Editing a minibinder against an ArsR-type domain

The target is an HTH arsR-type domain-containing protein from Intestinibaculum porci.

Target sequence: MDRLVCKAIADSPDDLVKTIRQQINISSQKFSVYRNRLKEKGLIDTSRFGKVSFILPRFKEFIILQYELDAL

Starting binder sequence: SIKKYLEKIEKLLKKLKKSKDPKEIKKLYKEIIKLFKKIKKYVSKIELRRLNDIIEGFEESLAFMARGPLSKDIIEIYVEVGLKLVKKLRKNQ

Computed backbone of the complex, before any changes:
Amino acid sequence: MDRLVCKAIADSPDDLVKTIRQQINISSQKFSVYRNRLKEKGLIDTSRFGKVSFILPRFKEFIILQYELDAL
Amino acid sequence: SIKKYLEKIEKLLKKLKKSKDPKEIKKLYKEIIKLFKKIKKYVSKIELRRLNDIIEGFEESLAFMARGPLSKDIIEIYVEVGLKLVKKLRKNQ
């Protein structure tokens, strides 16, 4: 699930929590659990209300690359 | 010719996974970036795009360390993706 949530963040065009939740069809409560876990790992910035993004801006390209390599 | 570079990159990535010393982590990032850049001329067009993505990611990660050490979880993801790319490049030999 953490990888699924990371992929949804990576694919998001707008960093909006509501858009990301819709993409993977999970509850706000369940999303909070994964968001807090990713924050504790130092992966995401949650300082902006209603938004979530990676601390390292190019990290989404790494997540996309990871999925591409796994599919080969 | 590319096999020698790939073997060295793999060894450095495995060492990076185990390292807890910030100075060593920075040195390993620099060495890994250097070696990835050296293999650019040996790879296909699609492999080059993937290689450029990995190089740029490692460079951003290295630059971010000036603000403080990266979490181990972030470093392990870079190692995992790097090892996956090395594995695929070795198989294309």

Every structure and outcome described here comes from computation, not from measurement.

The first step edits the binder from R to V at position 50, I to M at 77 and Y to I at 78. R50, on helix 3, lies against target L65 and forms a salt bridge with E68. On helix 4, I77 touches target L43 and F59, and Y78 touches L56, F59 and F62. When these edits are applied, binding is predicted to weaken. V50 shifts to target L69 and L72, M77 keeps only F59, and I78 only F62. Both salt bridges to target E68, from binder R49 and R50, disappear. Lost charge pairing and thinner packing may both contribute, and the edits are dropped.

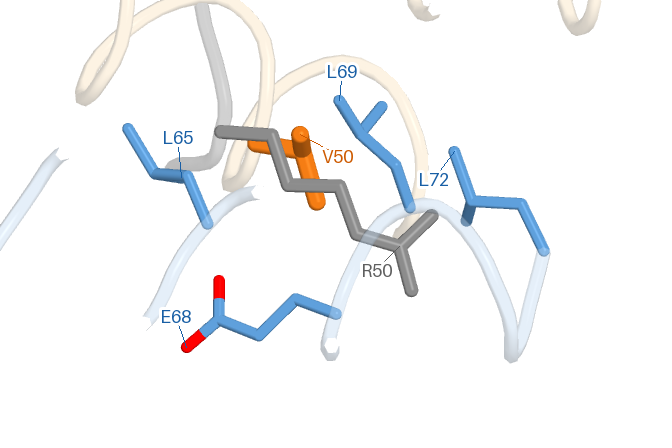
R to V at position 50 near target L65, E68, L69 and L72, with the old side chain gray, the new one orange and target residues blue. Each close-up shows one of several predicted models, with close polar atoms joined by dashes; the text counts only contacts that most of the models share.

Next come I to V at position 77, V to D at 81 and K to A at 88. I77 meets target L43 and F59, V81 sits against F62, L65 and Q66, and K88 reaches L69 and L72. The result is probably a much worse binder, with no reliable placement on the target. Burying aspartate against hydrophobic residues is a plausible cause, though the other two edits also remove packing surface.

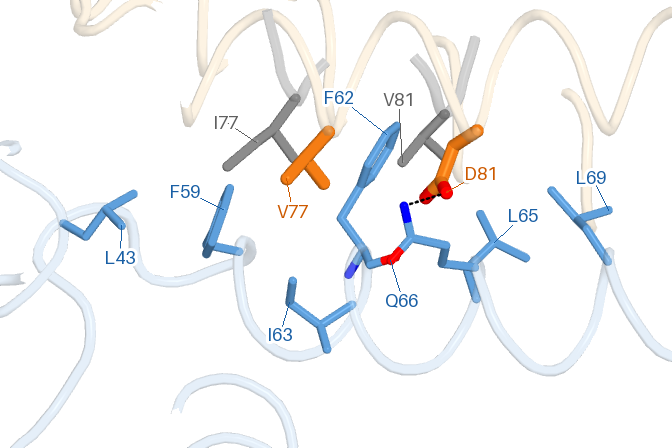
V to D at position 81 and I to V at 77, with target residues including F59, F62 and L65.

Returning to the starting design, we try F to I at position 64 and K to Y at 84. F64 rests on target I55 and L56, while K84 lies along L69 and pairs with D70, near the like-charged R3. These edits are expected to make it bind far worse. The modelled complex is too uncertain to interpret, but the edits remove both an aromatic ring and a charge partner that may help hold it together.

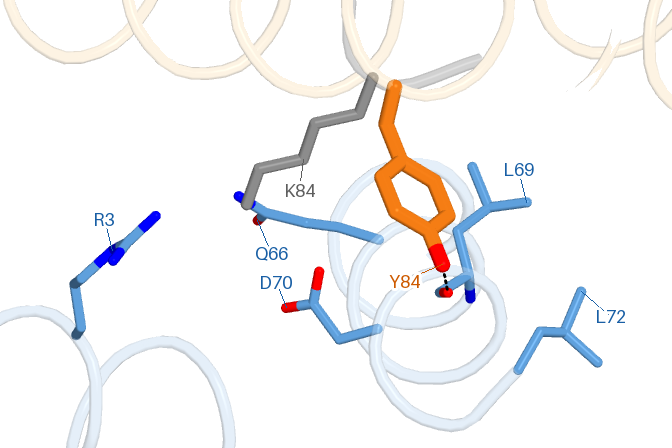
K to Y at position 84 near target R3, L69 and D70.

Now consider R to F at position 50, the partner of target L65 and E68, with V to Y at 81, which faces target F62, L65 and Q66. Predicted binding is reduced, and again no dependable arrangement emerges. Tyrosine may be too large for valine's space, and phenylalanine cannot form a salt bridge.

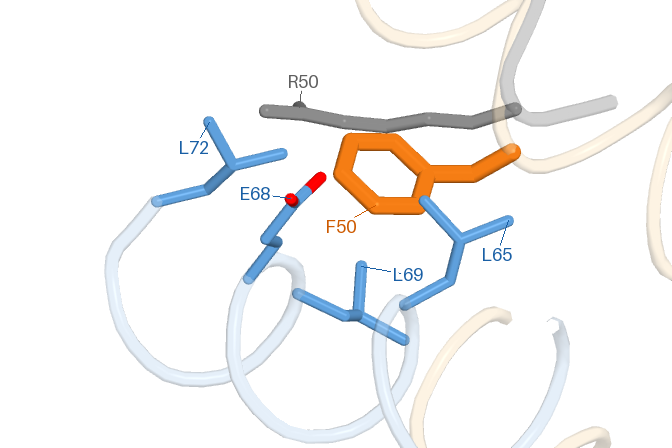
R to F at position 50 near target L65, E68, L69 and L72.

Another step combines R to W at position 50 with K to N at 84, replacing the residues that pair with target E68 and D70. Once these edits are made, the modelled interaction is undermined. W50 covers target L65, L69 and L72, and N84 touches L69 and hydrogen bonds to D70. These contacts apparently do not repay the loss of two salt bridges.

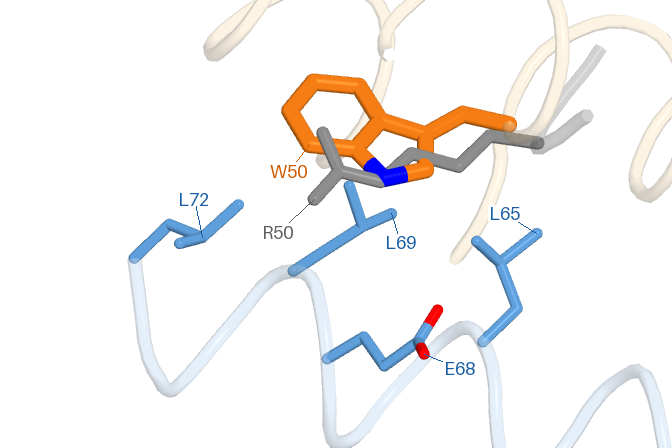
R to W at position 50 near target L65, E68, L69 and L72.

Still on the starting design, we make D to E at position 53, I to M at 74 and E to K at 76. D53 grazes target R58, F62 and L65, I74 touches L43, and E76 has no lasting contact. Were the binder to take these on, the predicted result would be an improvement. M74 spans target L43 and L56, E53 sits near the like-charged E61, and K76 stays clear. Methionine's longer reach may help, though its effect is not isolated. All three edits enter the best design so far.

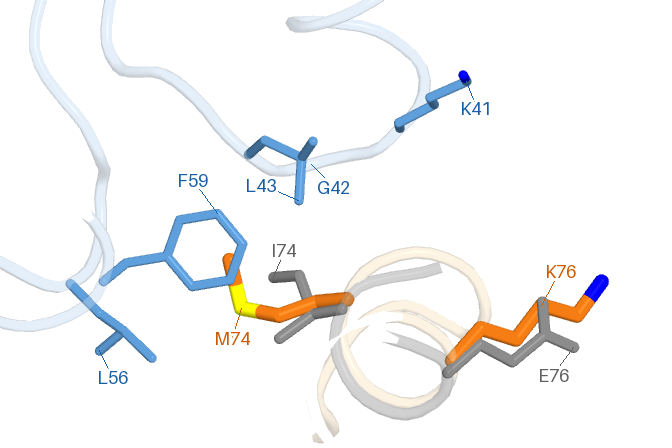
I to M at position 74 and E to K at 76, with target residues including L43, L56 and F59.

On this new background come I to V at position 54, D to S at 73 and R to M at 90. I54 touches target F62 and L65, D73 touches K41, and R90 has no regular partner. With these edits, binding should stay about the same. V54 keeps only target F62, S73 still meets K41, and M90 remains free. Binder L85 also loses target L69. These small losses seem tolerable, but edits that merely tie are not kept.

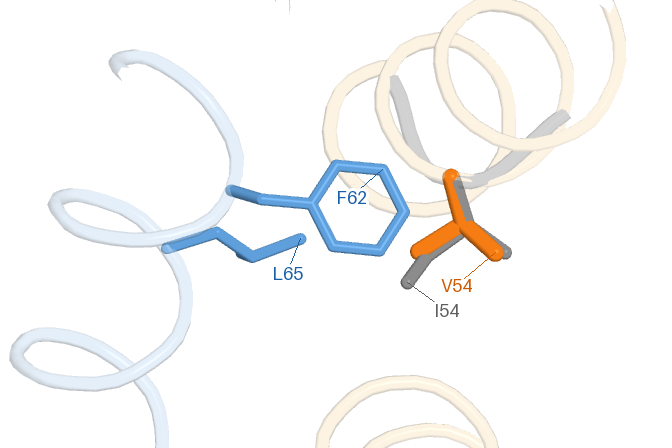
I to V at position 54 beside target F62 and L65.

The next edits are E to I at position 60, E to A at 80 and K to F at 84. E60 lies against target L56 and R58 and hydrogen bonds to the R58 backbone, E80 hydrogen bonds to Q66, and K84 pairs with D70. This is probably a far poorer binder, and its position on the target is unresolved. Removing three polar side chains together may cost interactions that fix its orientation.

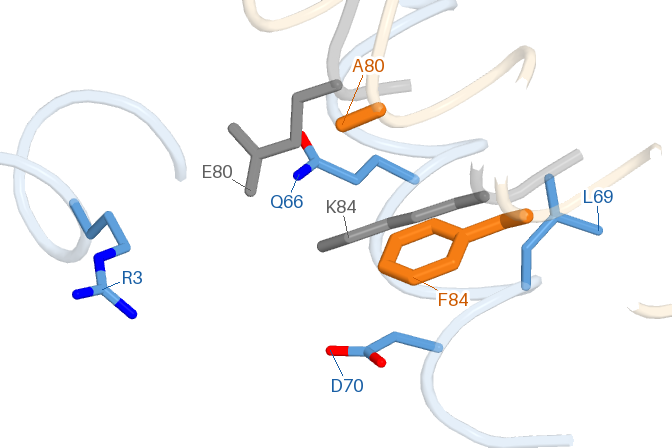
K to F at position 84 and E to A at 80, near target R3, Q66, L69 and D70.

We then pair I to E at position 46, which has no consistent contact, with I to V at 54, over target F62 and L65. The pair is expected to make it bind much as before. E46 approaches the like-charged target E68 without evident cost, and V54 again loses L65. Neither edit is kept.

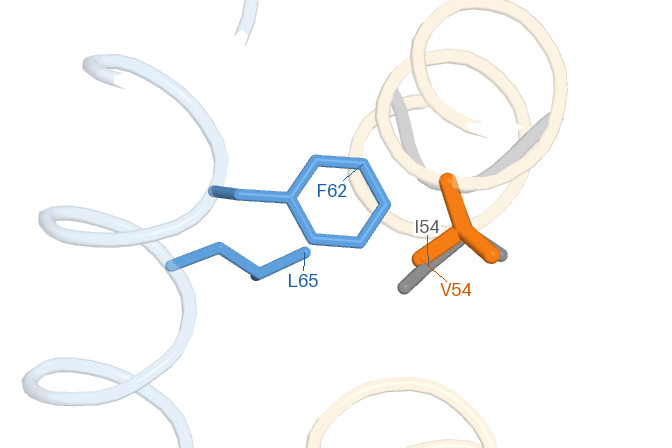
I to V at position 54 with target F62 and L65.

Another step combines I to V at position 54, against target F62 and L65, with R to M at the noncontacting position 90. Predicted binding is essentially unchanged, so the best design so far stands. V54 holds target F62 and M90 gains no partner. Three similar results suggest that this position's contact with L65 is dispensable.

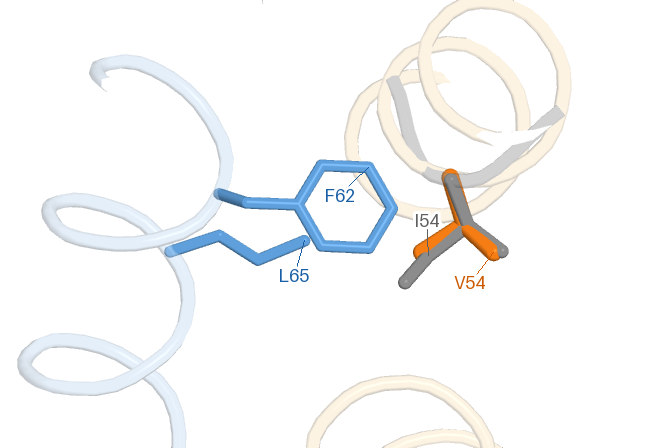
I to V at position 54, shown against target F62 and L65.

Now take R to F at position 50 and M to T at 74. R50 meets target L65 and E68, and M74 spans L43 and L56. Once these edits are made, the computed interaction is greatly weakened. F50 touches target L65, E68, L69 and L72 but forms no salt bridge, while the short T74 only skims G42, L43 and L56. Either loss could matter, and both edits are discarded.

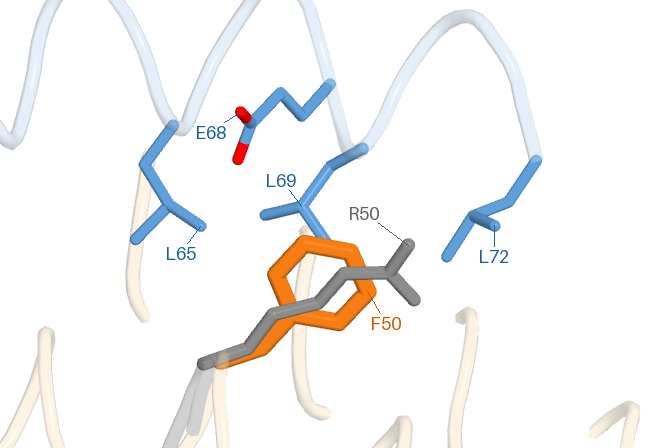
R to F at position 50 with target L65, E68, L69 and L72.

Next are E to K at position 7, on helix 1 away from the interface, and D to S at 73, beside target K41. Were the binder to adopt them, we would expect no real change in binding. K7 finds no partner and S73 keeps target K41, suggesting that this contact needs no negative charge. The edits are set aside.

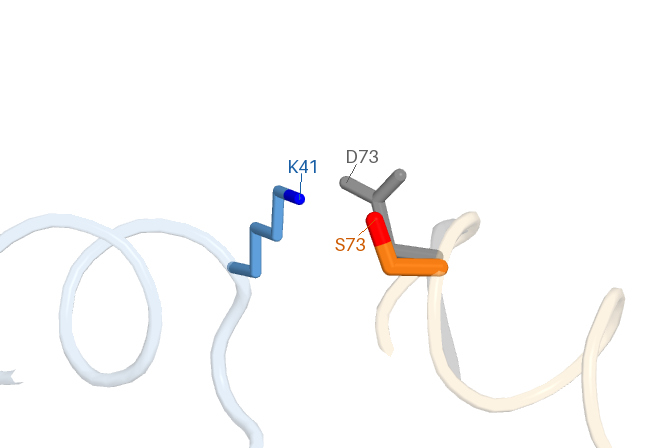
D to S at position 73 beside target K41.

D to S at position 73, beside target K41, is then combined with G to S at 82, a helix 4 residue without a stable contact. When these are applied, binding is predicted to strengthen. S73 keeps target K41 and S82 brushes F62, while binder R50 gains target L69 and binder M74 gains target F59. Since S73 appeared in two neutral steps, S82 is the likelier contributor, perhaps by steadying the helix in place of flexible glycine. Both join the best design so far.

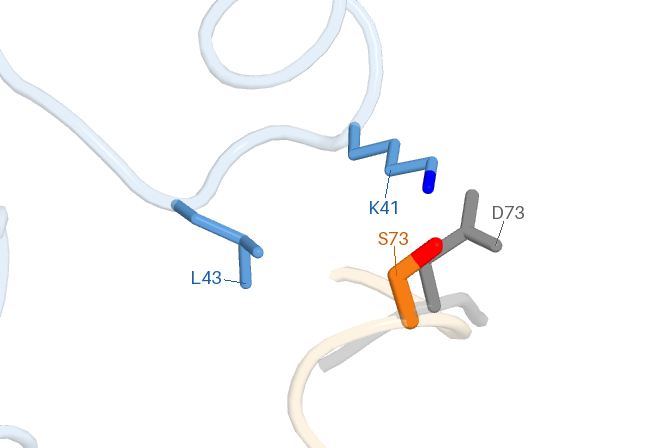
D to S at position 73 near target K41 and L43.

From there we try I to M at position 77, which now touches only target F59, and S to D at 82, at the fringe of target F62. The change is probably neutral. M77 adds target L43, and D82 remains marginal. The added contact brings no evident benefit, and neither edit is retained.

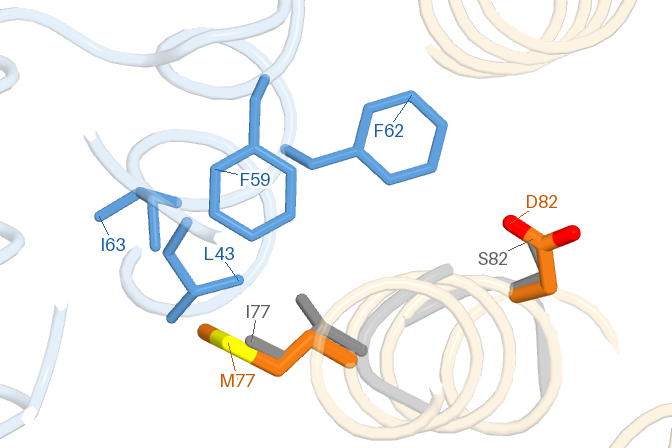
I to M at position 77 and S to D at 82, near target L43, F59, F62 and I63.

Consider next E to L at position 53, near target E61, and Y to W at 78, against target F59 and F62. These edits are expected to make it bind worse. L53 touches target E61 without the charge repulsion, and W78 keeps both aromatic partners, so the contacts do not explain the decline. The pair is dropped.

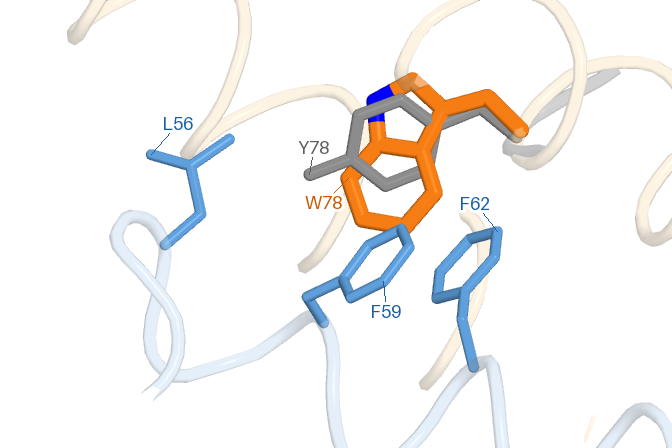
Y to W at position 78 near target L56, F59 and F62.

We now make E to N at position 60, which touches target L56 and bonds to the R58 backbone, and V to M at 81, against target F62, L65 and Q66. Predicted binding is sharply reduced. N60 loses the hydrogen bond and hardly reaches the target. M81 adds target L69, but binder R50 loses that residue and binder F58 loses target F62. A lost anchor, crowding at 81, or both could be responsible, and the edits are left behind.

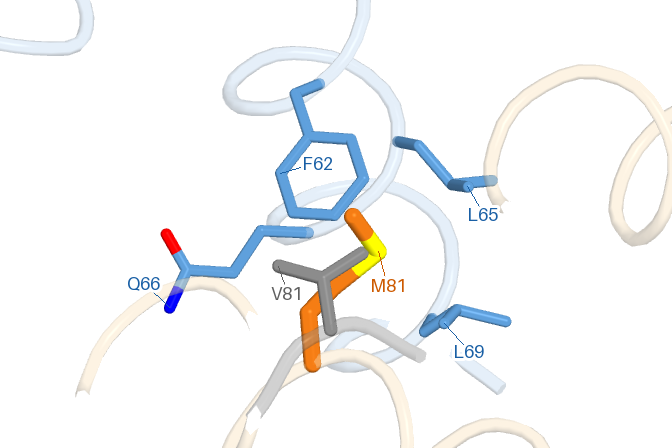
V to M at position 81 among target F62, L65, Q66 and L69.

Then come K to I at position 26, on helix 2 and clear of the target, and S to A at 61, which lightly touches target L56. Once they are made, the modelled interaction is strengthened. The contacts are unchanged and offer no explanation, though alanine may stabilize helix 3. Both edits enter the best design so far.

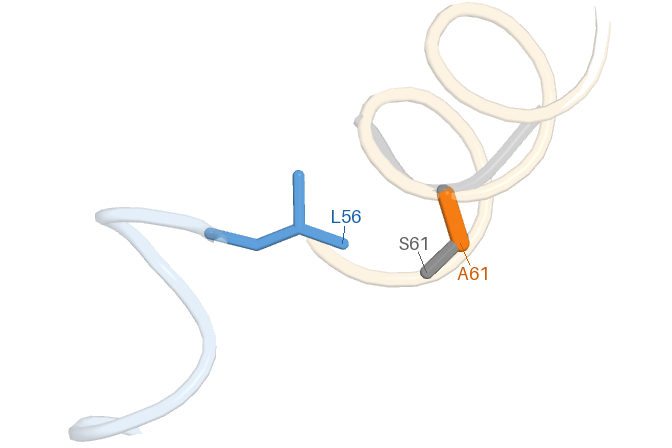
S to A at position 61 beside target L56.

To that design we apply R to M at position 49, F to R at 64 and I to P at 77. R49 pairs with target E68, F64 rests on I55 and L56, and I77 meets F59. Were the binder to take these on, the predicted result would be a large loss of binding. M49 loses the salt bridge, and R64 keeps only target L56. P77 still touches target F59, but proline probably distorts helix 4. None is kept.

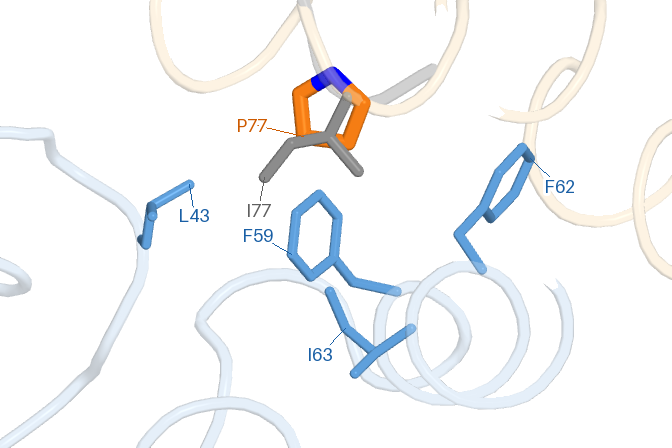
I to P at position 77 near target L43, F59, F62 and I63.

The best design overall carries I26, E53, A61, S73, M74, K76 and S82. It has a confidently modelled interface and is predicted to bind far better than the start.

Final binder sequence: SIKKYLEKIEKLLKKLKKSKDPKEIIKLYKEIIKLFKKIKKYVSKIELRRLNEIIEGFEEALAFMARGPLSKSMIKIYVEVSLKLVKKLRKNQ

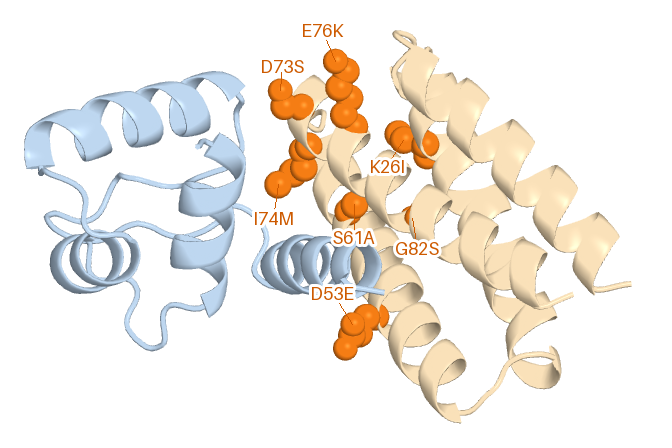
The final complex, with the target pale blue, the binder pale orange and side chains that differ from the start as orange spheres.

The predictions favor hydrophobic packing from binder helices 3 and 4, bordered by polar contacts. They favor aromatic F58 and Y78 against target F62, aromatic F64 over target I55 and L56, a long M74 across target L43, L56 and F59, and a compact V81 against target F62 and L65. Around this core, they favor positive R49 and R50 for target E68, positive K84 for target D70, and acidic E56 and E60 beside target R58. Binder positions 54 and 73 tolerate smaller residues, and the best design has alanine at 61 and serine at 82.

The predictions argue against trading salt bridges for hydrophobic bulk, putting charge or bulk at 81, shortening 60 or 74, and placing proline in helix 4. Because every step combines edits, each preference for a single position remains an inference.